# Fitting a nanobody to a GNAT-family acetyltransferase

A surface that mixes greasy and charged groups poses a chemical problem: a binder must cover nonpolar side chains without stripping water from charges it cannot pair. This site, on a GNAT-family acetyltransferase from Flavobacterium, combined strands rich in aromatics and isoleucines with loops carrying lysines and carboxylates.

Target sequence: MPIELKKIDASELIPIRHLVLRDGRPIETCIFEGDTLSSTIHFGLFFEHELIGVASLYSSKNKKLSNADQYQLRGMAILPKYQQKGFGRRLLEHCENQLKTQSNRLLWFHAREKAVPFYKKLGYTILGDFFIIESIGPHVVMYKNLSSE

Starting nanobody sequence: QVQLQESGGGLVQAGGSLRLSCAASEHLSSVNAVGWFRQAPGKEREFVAAIVLKNDKLYYADSVKGRFTISRDNAKRTQYLQMSSLKPEDTAVYYCAAQRKKKRETLNSSLSYWGQGTQVTVSS

Modelled complex:
Amino acid sequence: MPIELKKIDASELIPIRHLVLRDGRPIETCIFEGDTLSSTIHFGLFFEHELIGVASLYSSKNKKLSNADQYQLRGMAILPKYQQKGFGRRLLEHCENQLKTQSNRLLWFHAREKAVPFYKKLGYTILGDFFIIESIGPHVVMYKNLSSE
Amino acid sequence: QVQLQESGGGLVQAGGSLRLSCAASEHLSSVNAVGWFRQAPGKEREFVAAIVLKNDKLYYADSVKGRFTISRDNAKRTQYLQMSSLKPEDTAVYYCAAQRKKKRETLNSSLSYWGQGTQVTVSS
């Protein structure tokens, strides 16, 4: 079963971010602030040696959350033909496990409204109200406290 | 200080239609989007529909897509939710909302202006 989860370079993210998250928009919109910071971690999910999914972890705080040590997940994307097959869960769990090597850490993100049930099943909690991200749609903040045990 | 007032709720039989209105007390220059949320007893408030004021881009929850239509009339500072093919599952208090403009400050939950809500009851 050739599933591999590993750190990748920011340049490898762009085709998947473009296809899944920014289809029909300029390729420049696939470059996120902070992508080249040394504190930022990018992950790729490979299936049968093909890169099929990406996610990125940024050292970034949400002011409404009190934990001193916070990471933001951005750019989570799975190629369409591999969606709804558990790969998103596998990638998210890998991101969580990477972060669990630090104590008292929190992971948060802007969840698309349609994805809220998926994240709730994985232990994430809603914070606040839904909001519109222009050209993308309705989102809500979700978070989870991660602890090493 | 935007104040929002809903109207148009009521009792309707399954398959019927209602049109909700939401009037704003002042011009919405500080507002990014307007929309509707609903809350059934014992459930969390859920997103229904929204319209982005800059470009009129529309968003709908999957459960209402094809049955509900959001629109607005700038001259009247009013937004509307046309609901058709109503089902008992649509029974809820419906809230009008307006999302304040923020910089790229997505770290905070959006603070919205909310109406007081209007009851929609769909009988089978």

Every structure and binding effect described here was computed, not measured. Numbering runs sequentially along each chain and follows no antibody scheme. Substitutions always belong to the binder, and the residues they contact belong to the target. Each variant was built on, and compared with, the working design, meaning the best one up to that point.

## 1. Binder positions 59 and 108

With Y59->W + N108->T applied, binding was predicted to strengthen. The starting nanobody had no reliable placement, so there were no old contacts to compare. W59, in CDR2, lay against target I136, G137 and P138, while T108, in CDR3, only grazed target H110. A broad indole suits a surface of glycine, proline and isoleucine, making W59 the likelier contributor, though the pair was not separated. This became the working design.

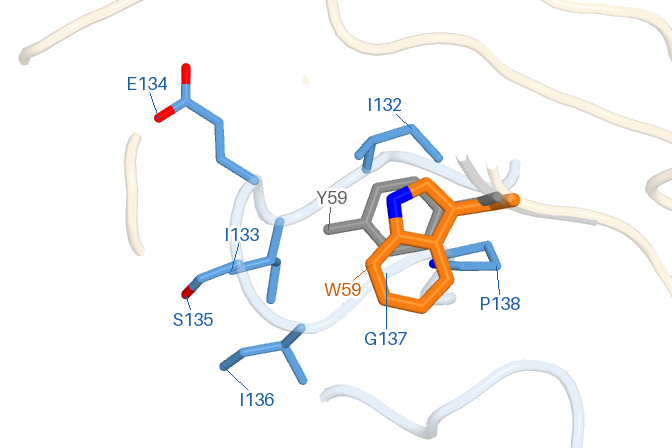
Y59->W beside target residues I132 to P138, with the old side chain in gray, the new one in orange and the target's residues in blue. In every panel, a dashed line is a polar contact in that particular model; only those that persist from model to model count as bonds in the text.

## 2. Binder positions 111 and 112

L111->D + S112->H, both in CDR3, was expected to improve binding. Position 111 made no lasting contact before or after. S112 had only brushed target F130, whereas H112 hydrogen-bonded to that residue's backbone and packed against target F131. Histidine offers polar nitrogens on a flat ring, which plausibly served both roles. Binder F47 also left target E113 and joined W59 on target I132. Both substitutions were kept.

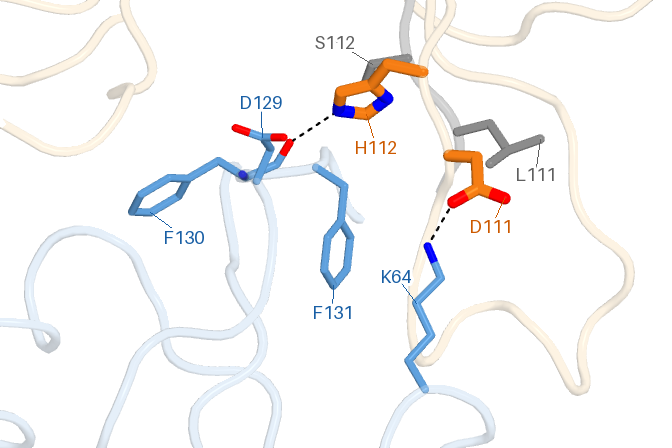
S112->H and L111->D with target K64, D129, F130 and F131.

## 3. Binder positions 59 and 109

The predicted outcome for W59->Y + S109->D was a loss. Tyrosine kept W59's contacts with target I132, I136, G137 and P138 but no longer reached S135. In CDR3, D109 skimmed target K64 without forming a salt bridge, where serine had touched nothing consistently. The smaller ring or the unpaired charge could have been responsible. Neither was retained.

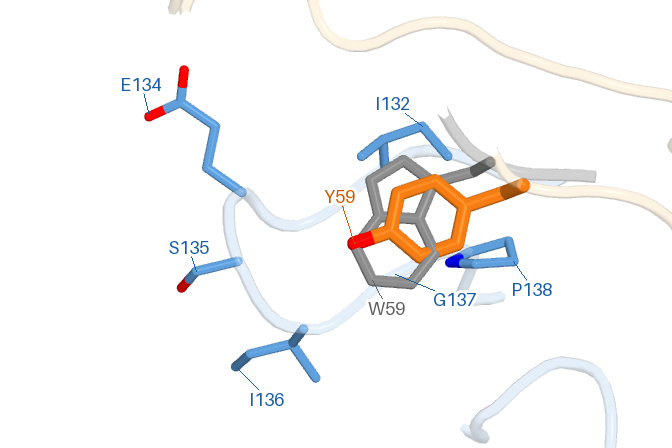
W59->Y with target I132 and E134 to P138.

## 4. Binder positions 107 and 111

L107->R + D111->Y left the binder about equally potent in the prediction. The pose shifted, and position 107 exchanged glancing contacts with target H110 and F131 for packing on K63 and S66. Y111, unlike the aspartate, reached target K64 and F131, and the backbone of binder S109 hydrogen-bonded to K64. Placing arginine beside lysine may have offset these additions. The working design stood.

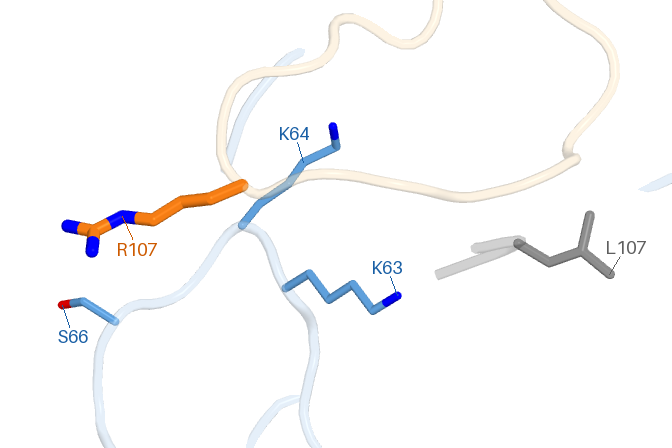
L107->R with target K63, K64 and S66, the old binder overlaid on the new pose.

## 5. Binder positions 59 and 108

Carrying W59->N + T108->M, the binder was modelled to engage the target less readily. N59 still met target I132 and P138 but lost S135, I136 and G137. M108 settled against target H110, where threonine had brushed N62, F131 and V141. Both smaller replacements for W59 had now accompanied a decline, suggesting that the indole's breadth mattered. The variant was dropped.

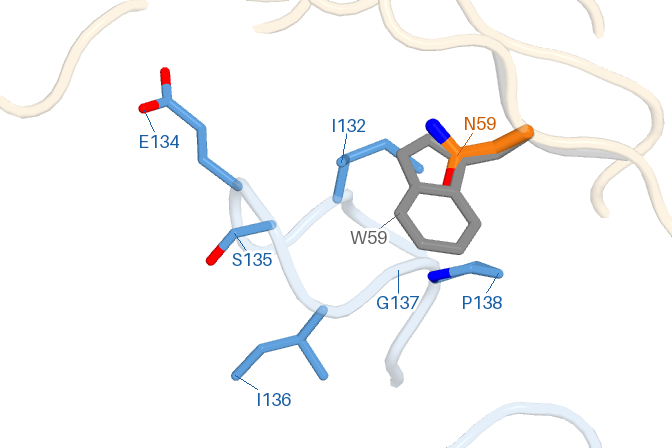
W59->N with target I132 and E134 to P138.

## 6. Binder positions 106 and 110

T106->I + S110->Y, both in CDR3, sent predicted binding up. In a shifted pose, I106 packed against target E33, Y58 and S60, where threonine had found no regular partner. Binder Y110 traded serine's slight touch on target K64 for packing on target H110, F131 and I133. Binder K103 also formed a salt bridge with target E33. Both larger side chains probably buried nonpolar surface, although their shares could not be separated. This became the working design.

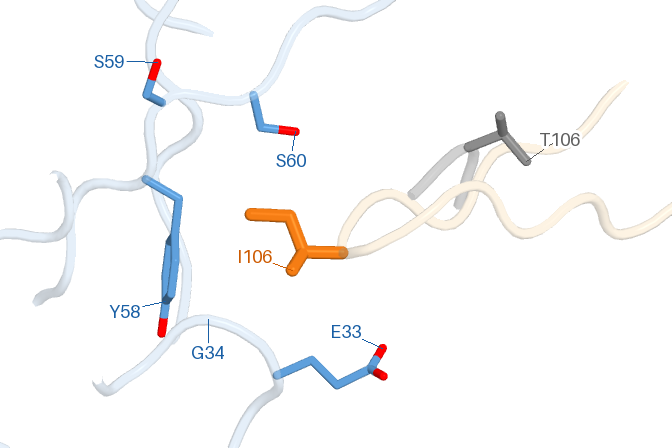
T106->I with target E33, G34, Y58, S59 and S60, the old binder overlaid on the new pose.

## 7. Binder positions 52 and 107

When V52->E + L107->T was applied, predicted binding persisted essentially unchanged. In CDR2, E52 kept valine's contact with target E134, added I132 and hydrogen-bonded to the S135 backbone. Binder K54 paired with E134, and binder N55 hydrogen-bonded to S135. However, T107 lost leucine's packing on target W108, and K103's salt bridge disappeared. Gains in CDR2 may have balanced losses in CDR3. The variant was not adopted.

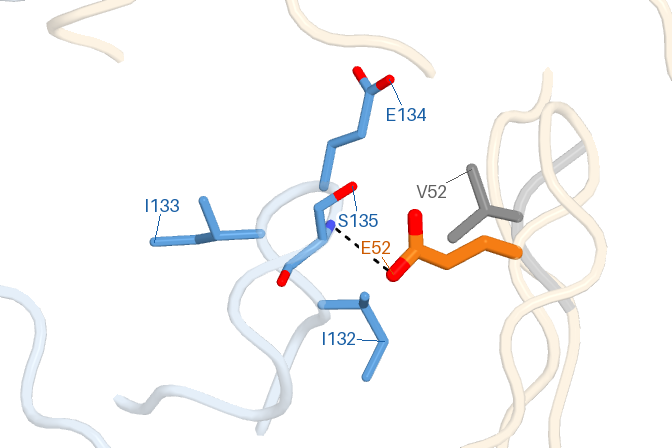
V52->E with target I132, I133, E134 and S135.

## 8. Binder positions 54 and 107

K54->S + L107->T was expected to weaken binding. S54, in CDR2, hydrogen-bonded to target E134, where lysine had held no stable contact. T107 again gave up target W108, merely brushing S60, Q72 and H110. Binder D111 paired with target K64, but K103 lost E33. The new polar contacts apparently did not cover these losses, and the working design stayed.

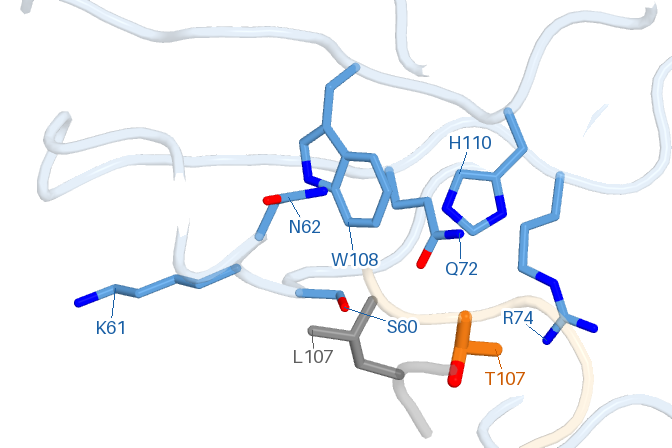
L107->T with target S60, K61, N62, Q72, R74, W108 and H110.

## 9. Binder positions 106 and 110

For I106->L + Y110->D, the computed result was a loss. The pose moved, and L106 lay against target K63 instead of E33, Y58 and S60. D110 abandoned target H110, F131 and I133 for a salt bridge with K64. Binder K103 and L107 also lost their partners. An ion pair with a flexible lysine was probably a poor exchange for aromatic packing. Both substitutions were discarded.

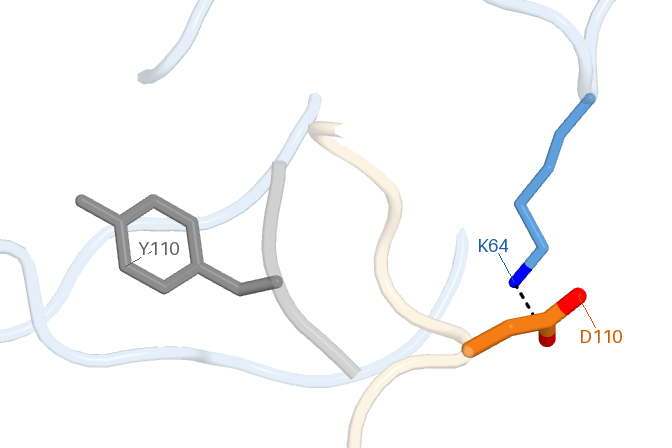
Y110->D with target K64, the old binder overlaid on the new pose.

## 10. Binder positions 32 and 57

N32->G + K57->D rendered the binder less potent in the model. N32, in CDR1, had only grazed target I132 and E134, and glycine lost even that. Position 57, in CDR2, had no regular partner either way. Farther off, binder R104 replaced K103 opposite target E33, and L107 left target W108. The local contacts explained little, though added flexibility or the charge reversal might have acted indirectly. Nothing was carried forward.

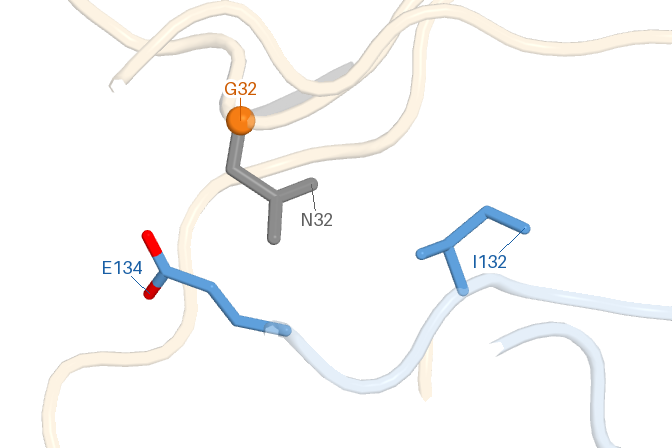
N32->G with target I132 and E134.

## 11. Binder positions 58, 107 and 109

With L58->T + L107->T + S109->T, the binder was predicted to bind more readily. Position 58, in CDR2, stayed out of contact. T107 preserved leucine's packing on target W108 and added a hydrogen bond to S60, while T109 packed on target N62, which serine had not. Binder I106 also reached target G34, and framework F37 met target D129.

Threonine can pack and hydrogen-bond at once, but T107 had done neither in variants 7 and 8. Its usefulness therefore seemed to depend on the accompanying substitutions. All three entered the working design.

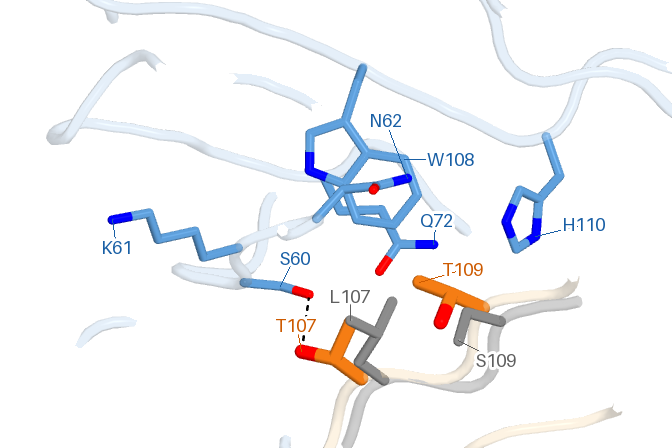
L107->T and S109->T with target S60, K61, N62, Q72, W108 and H110.

## 12. Binder positions 32 and 105

N32->D + E105->I drove predicted binding sharply down. N32 had brushed target E134, and E105, in CDR3, had brushed target E33; neither replacement held a contact. Binder K54 paired with E134, but K103 lost E33 and I106 lost G34. Such light original contacts hardly explained so large a drop, and disturbed loop conformations were one possibility. The variant was set aside.

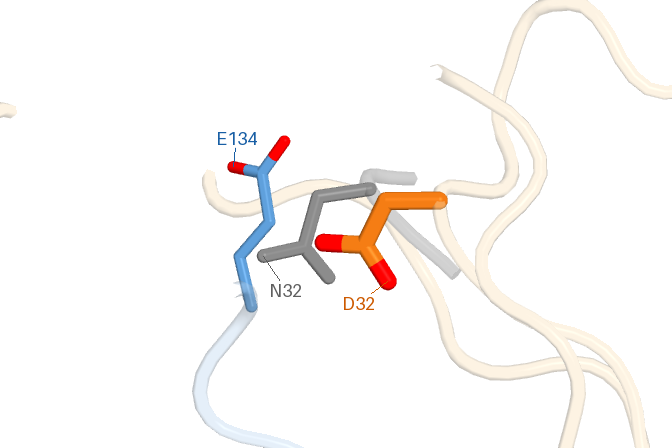
N32->D with target E134.

## 13. Binder positions 107 and 110

Once T107->E + Y110->W was applied, modelled binding weakened greatly. E107 lost both the hydrogen bond to target S60 and the packing on W108. Binder W110 retained target F131 and I133 and gained a backbone hydrogen bond to K64, but lost target H110. K103's salt bridge also broke. A charge at 107, extra bulk at 110, or both may have unseated the loop. The working design remained.

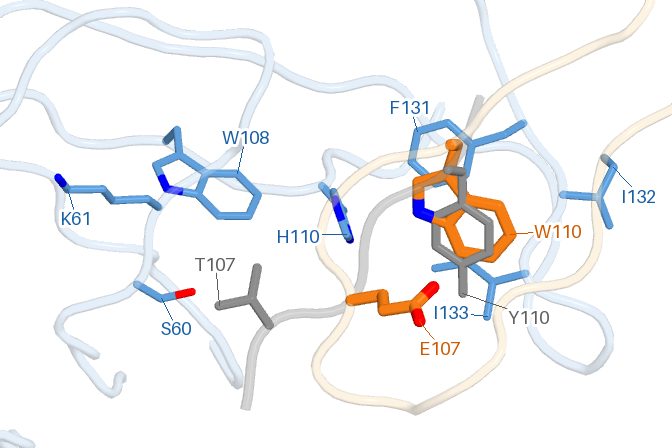
Y110->W and T107->E with target S60, K61, W108, H110, F131, I132 and I133.

## 14. Binder positions 106 and 110

I106->L + Y110->V was expected to weaken binding severely. L106 kept target E33 and met R74 but lost G34, L37 and Y58. V110 reached only F131 of tyrosine's former partners. Binder E105 and D111 formed salt bridges with target R74 and K64, respectively, while K103 lost its own. Both replacements were hydrophobic, so shape and reach seemed to matter beyond greasiness. Neither was kept.

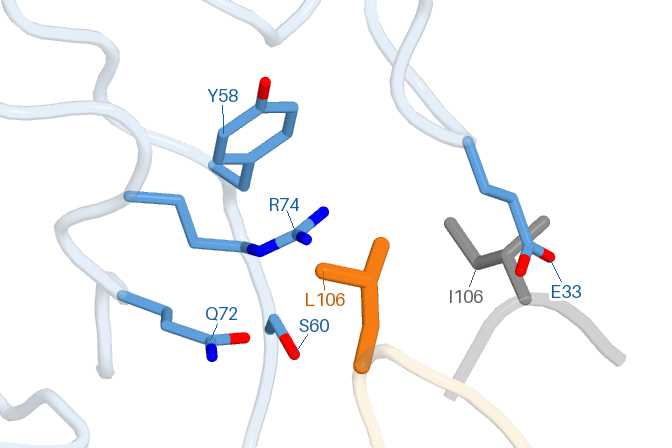
I106->L with target E33, Y58, S60, Q72 and R74, the old binder overlaid on the new pose.

## 15. Binder positions 106 and 111

The predicted outcome of I106->T + D111->N was a large loss. T106 kept only target E33, giving up G34, L37 and Y58, and K103's salt bridge vanished. Position 111 grazed target K64 in both forms. Threonine shares isoleucine's branching but is shorter and polar, so lost nonpolar packing was the likelier cause, though N111 was not tested alone. The working design was unchanged.

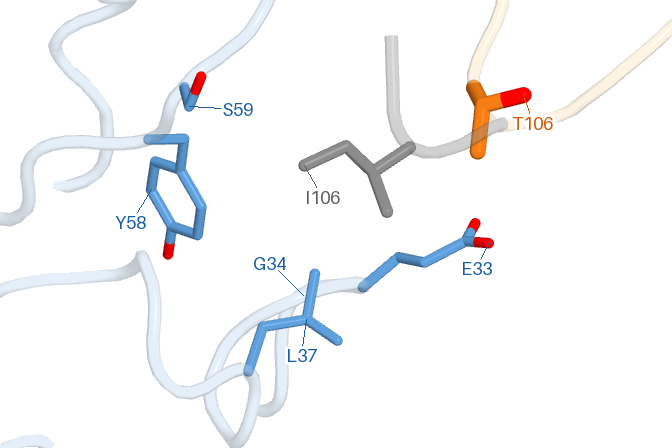
I106->T with target E33, G34, L37, Y58 and S59.

## 16. Binder positions 109 and 110

T109->N + Y110->G made the binder far less potent in the prediction. The pose shifted, with N109 hydrogen-bonding to target N62, on which threonine had packed, and touching K64. G110 scarcely reached target F131 and lost H110 and I133. Binder D111 again paired with K64 as K103 left E33. Removing the ring probably emptied a packing site and loosened the loop. This variant was not retained.

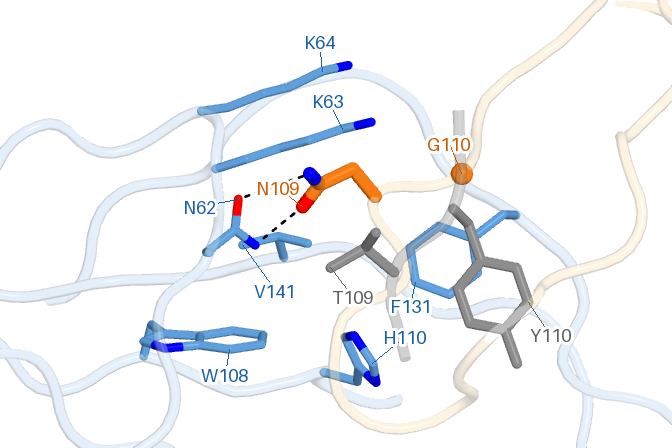
Y110->G and T109->N with target N62, K63, K64, W108, H110, F131 and V141.

## 17. Binder positions 106 and 110

Bearing I106->V + Y110->R, the binder was computed to bind much less readily. In an altered pose, V106 lost all of isoleucine's partners and only skimmed target K63. R110 found no lasting contact in place of tyrosine's packing. The D111 salt bridge appeared once more, and K103's disappeared. A shorter side chain and a strongly hydrated charge apparently could not hold CDR3 in place. The working design stood.

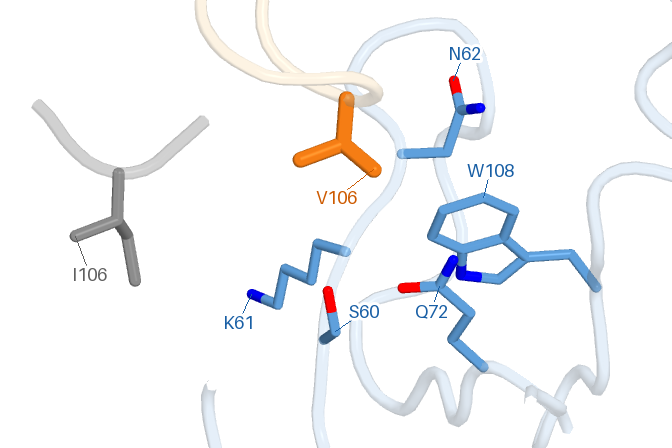
I106->V with target S60, K61, N62, Q72 and W108, the old binder overlaid on the new pose.

## What this target wants from a binder

Variant 11 was the best design overall, with a confidently modelled interface and far better predicted binding than the start. It carried L58->T + Y59->W + T106->I + L107->T + N108->T + S109->T + S110->Y + L111->D + S112->H.

Final sequence: QVQLQESGGGLVQAGGSLRLSCAASEHLSSVNAVGWFRQAPGKEREFVAAIVLKNDKTWYADSVKGRFTISRDNAKRTQYLQMSSLKPEDTAVYYCAAQRKKKREITTTYDHYWGQGTQVTVSS

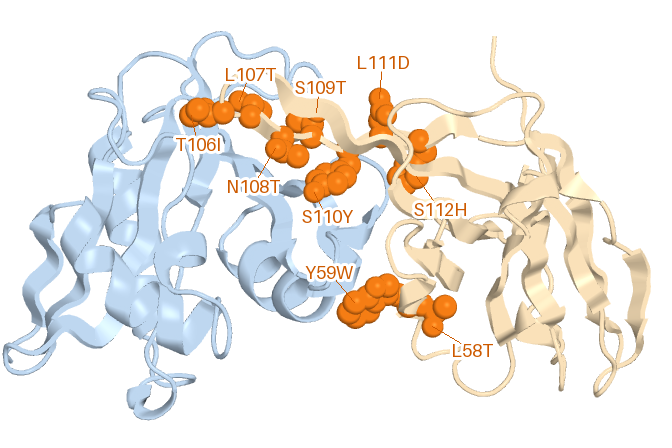
The whole final complex, with the target in pale blue, the binder in pale orange and side chains that differ from the start as orange spheres.

The predictions favored well-fitted packing at three binder positions: tryptophan at 59 across target I132 and S135 to P138; isoleucine at 106 against target E33, G34, L37 and Y58; and tyrosine at 110 against target H110, F131 and I133. Every variant replacing any of these fared worse, although substitutions always came in groups, so individual credit remained an inference.

Around them, the models favored compact threonines at 107 and 109, facing target S60, W108 and N62, and histidine at 112 for the target F130 backbone. Binder F47, A50 and Q99 gathered on target I132, while binder K103 and R45 paired with target E33 and D129. The substitutions at 58, 108 and 111 had no clear role at the final interface.

The predictions argued against smaller residues at 59, even close relatives of isoleucine at 106, and small, charged or bulkier residues at 110. They also urged caution at binder N32, despite its slight contact. Salt bridges to target K64 appeared only in variants predicted to bind worse, so the models favored preserving the fitted packing over trading it for new ion pairs.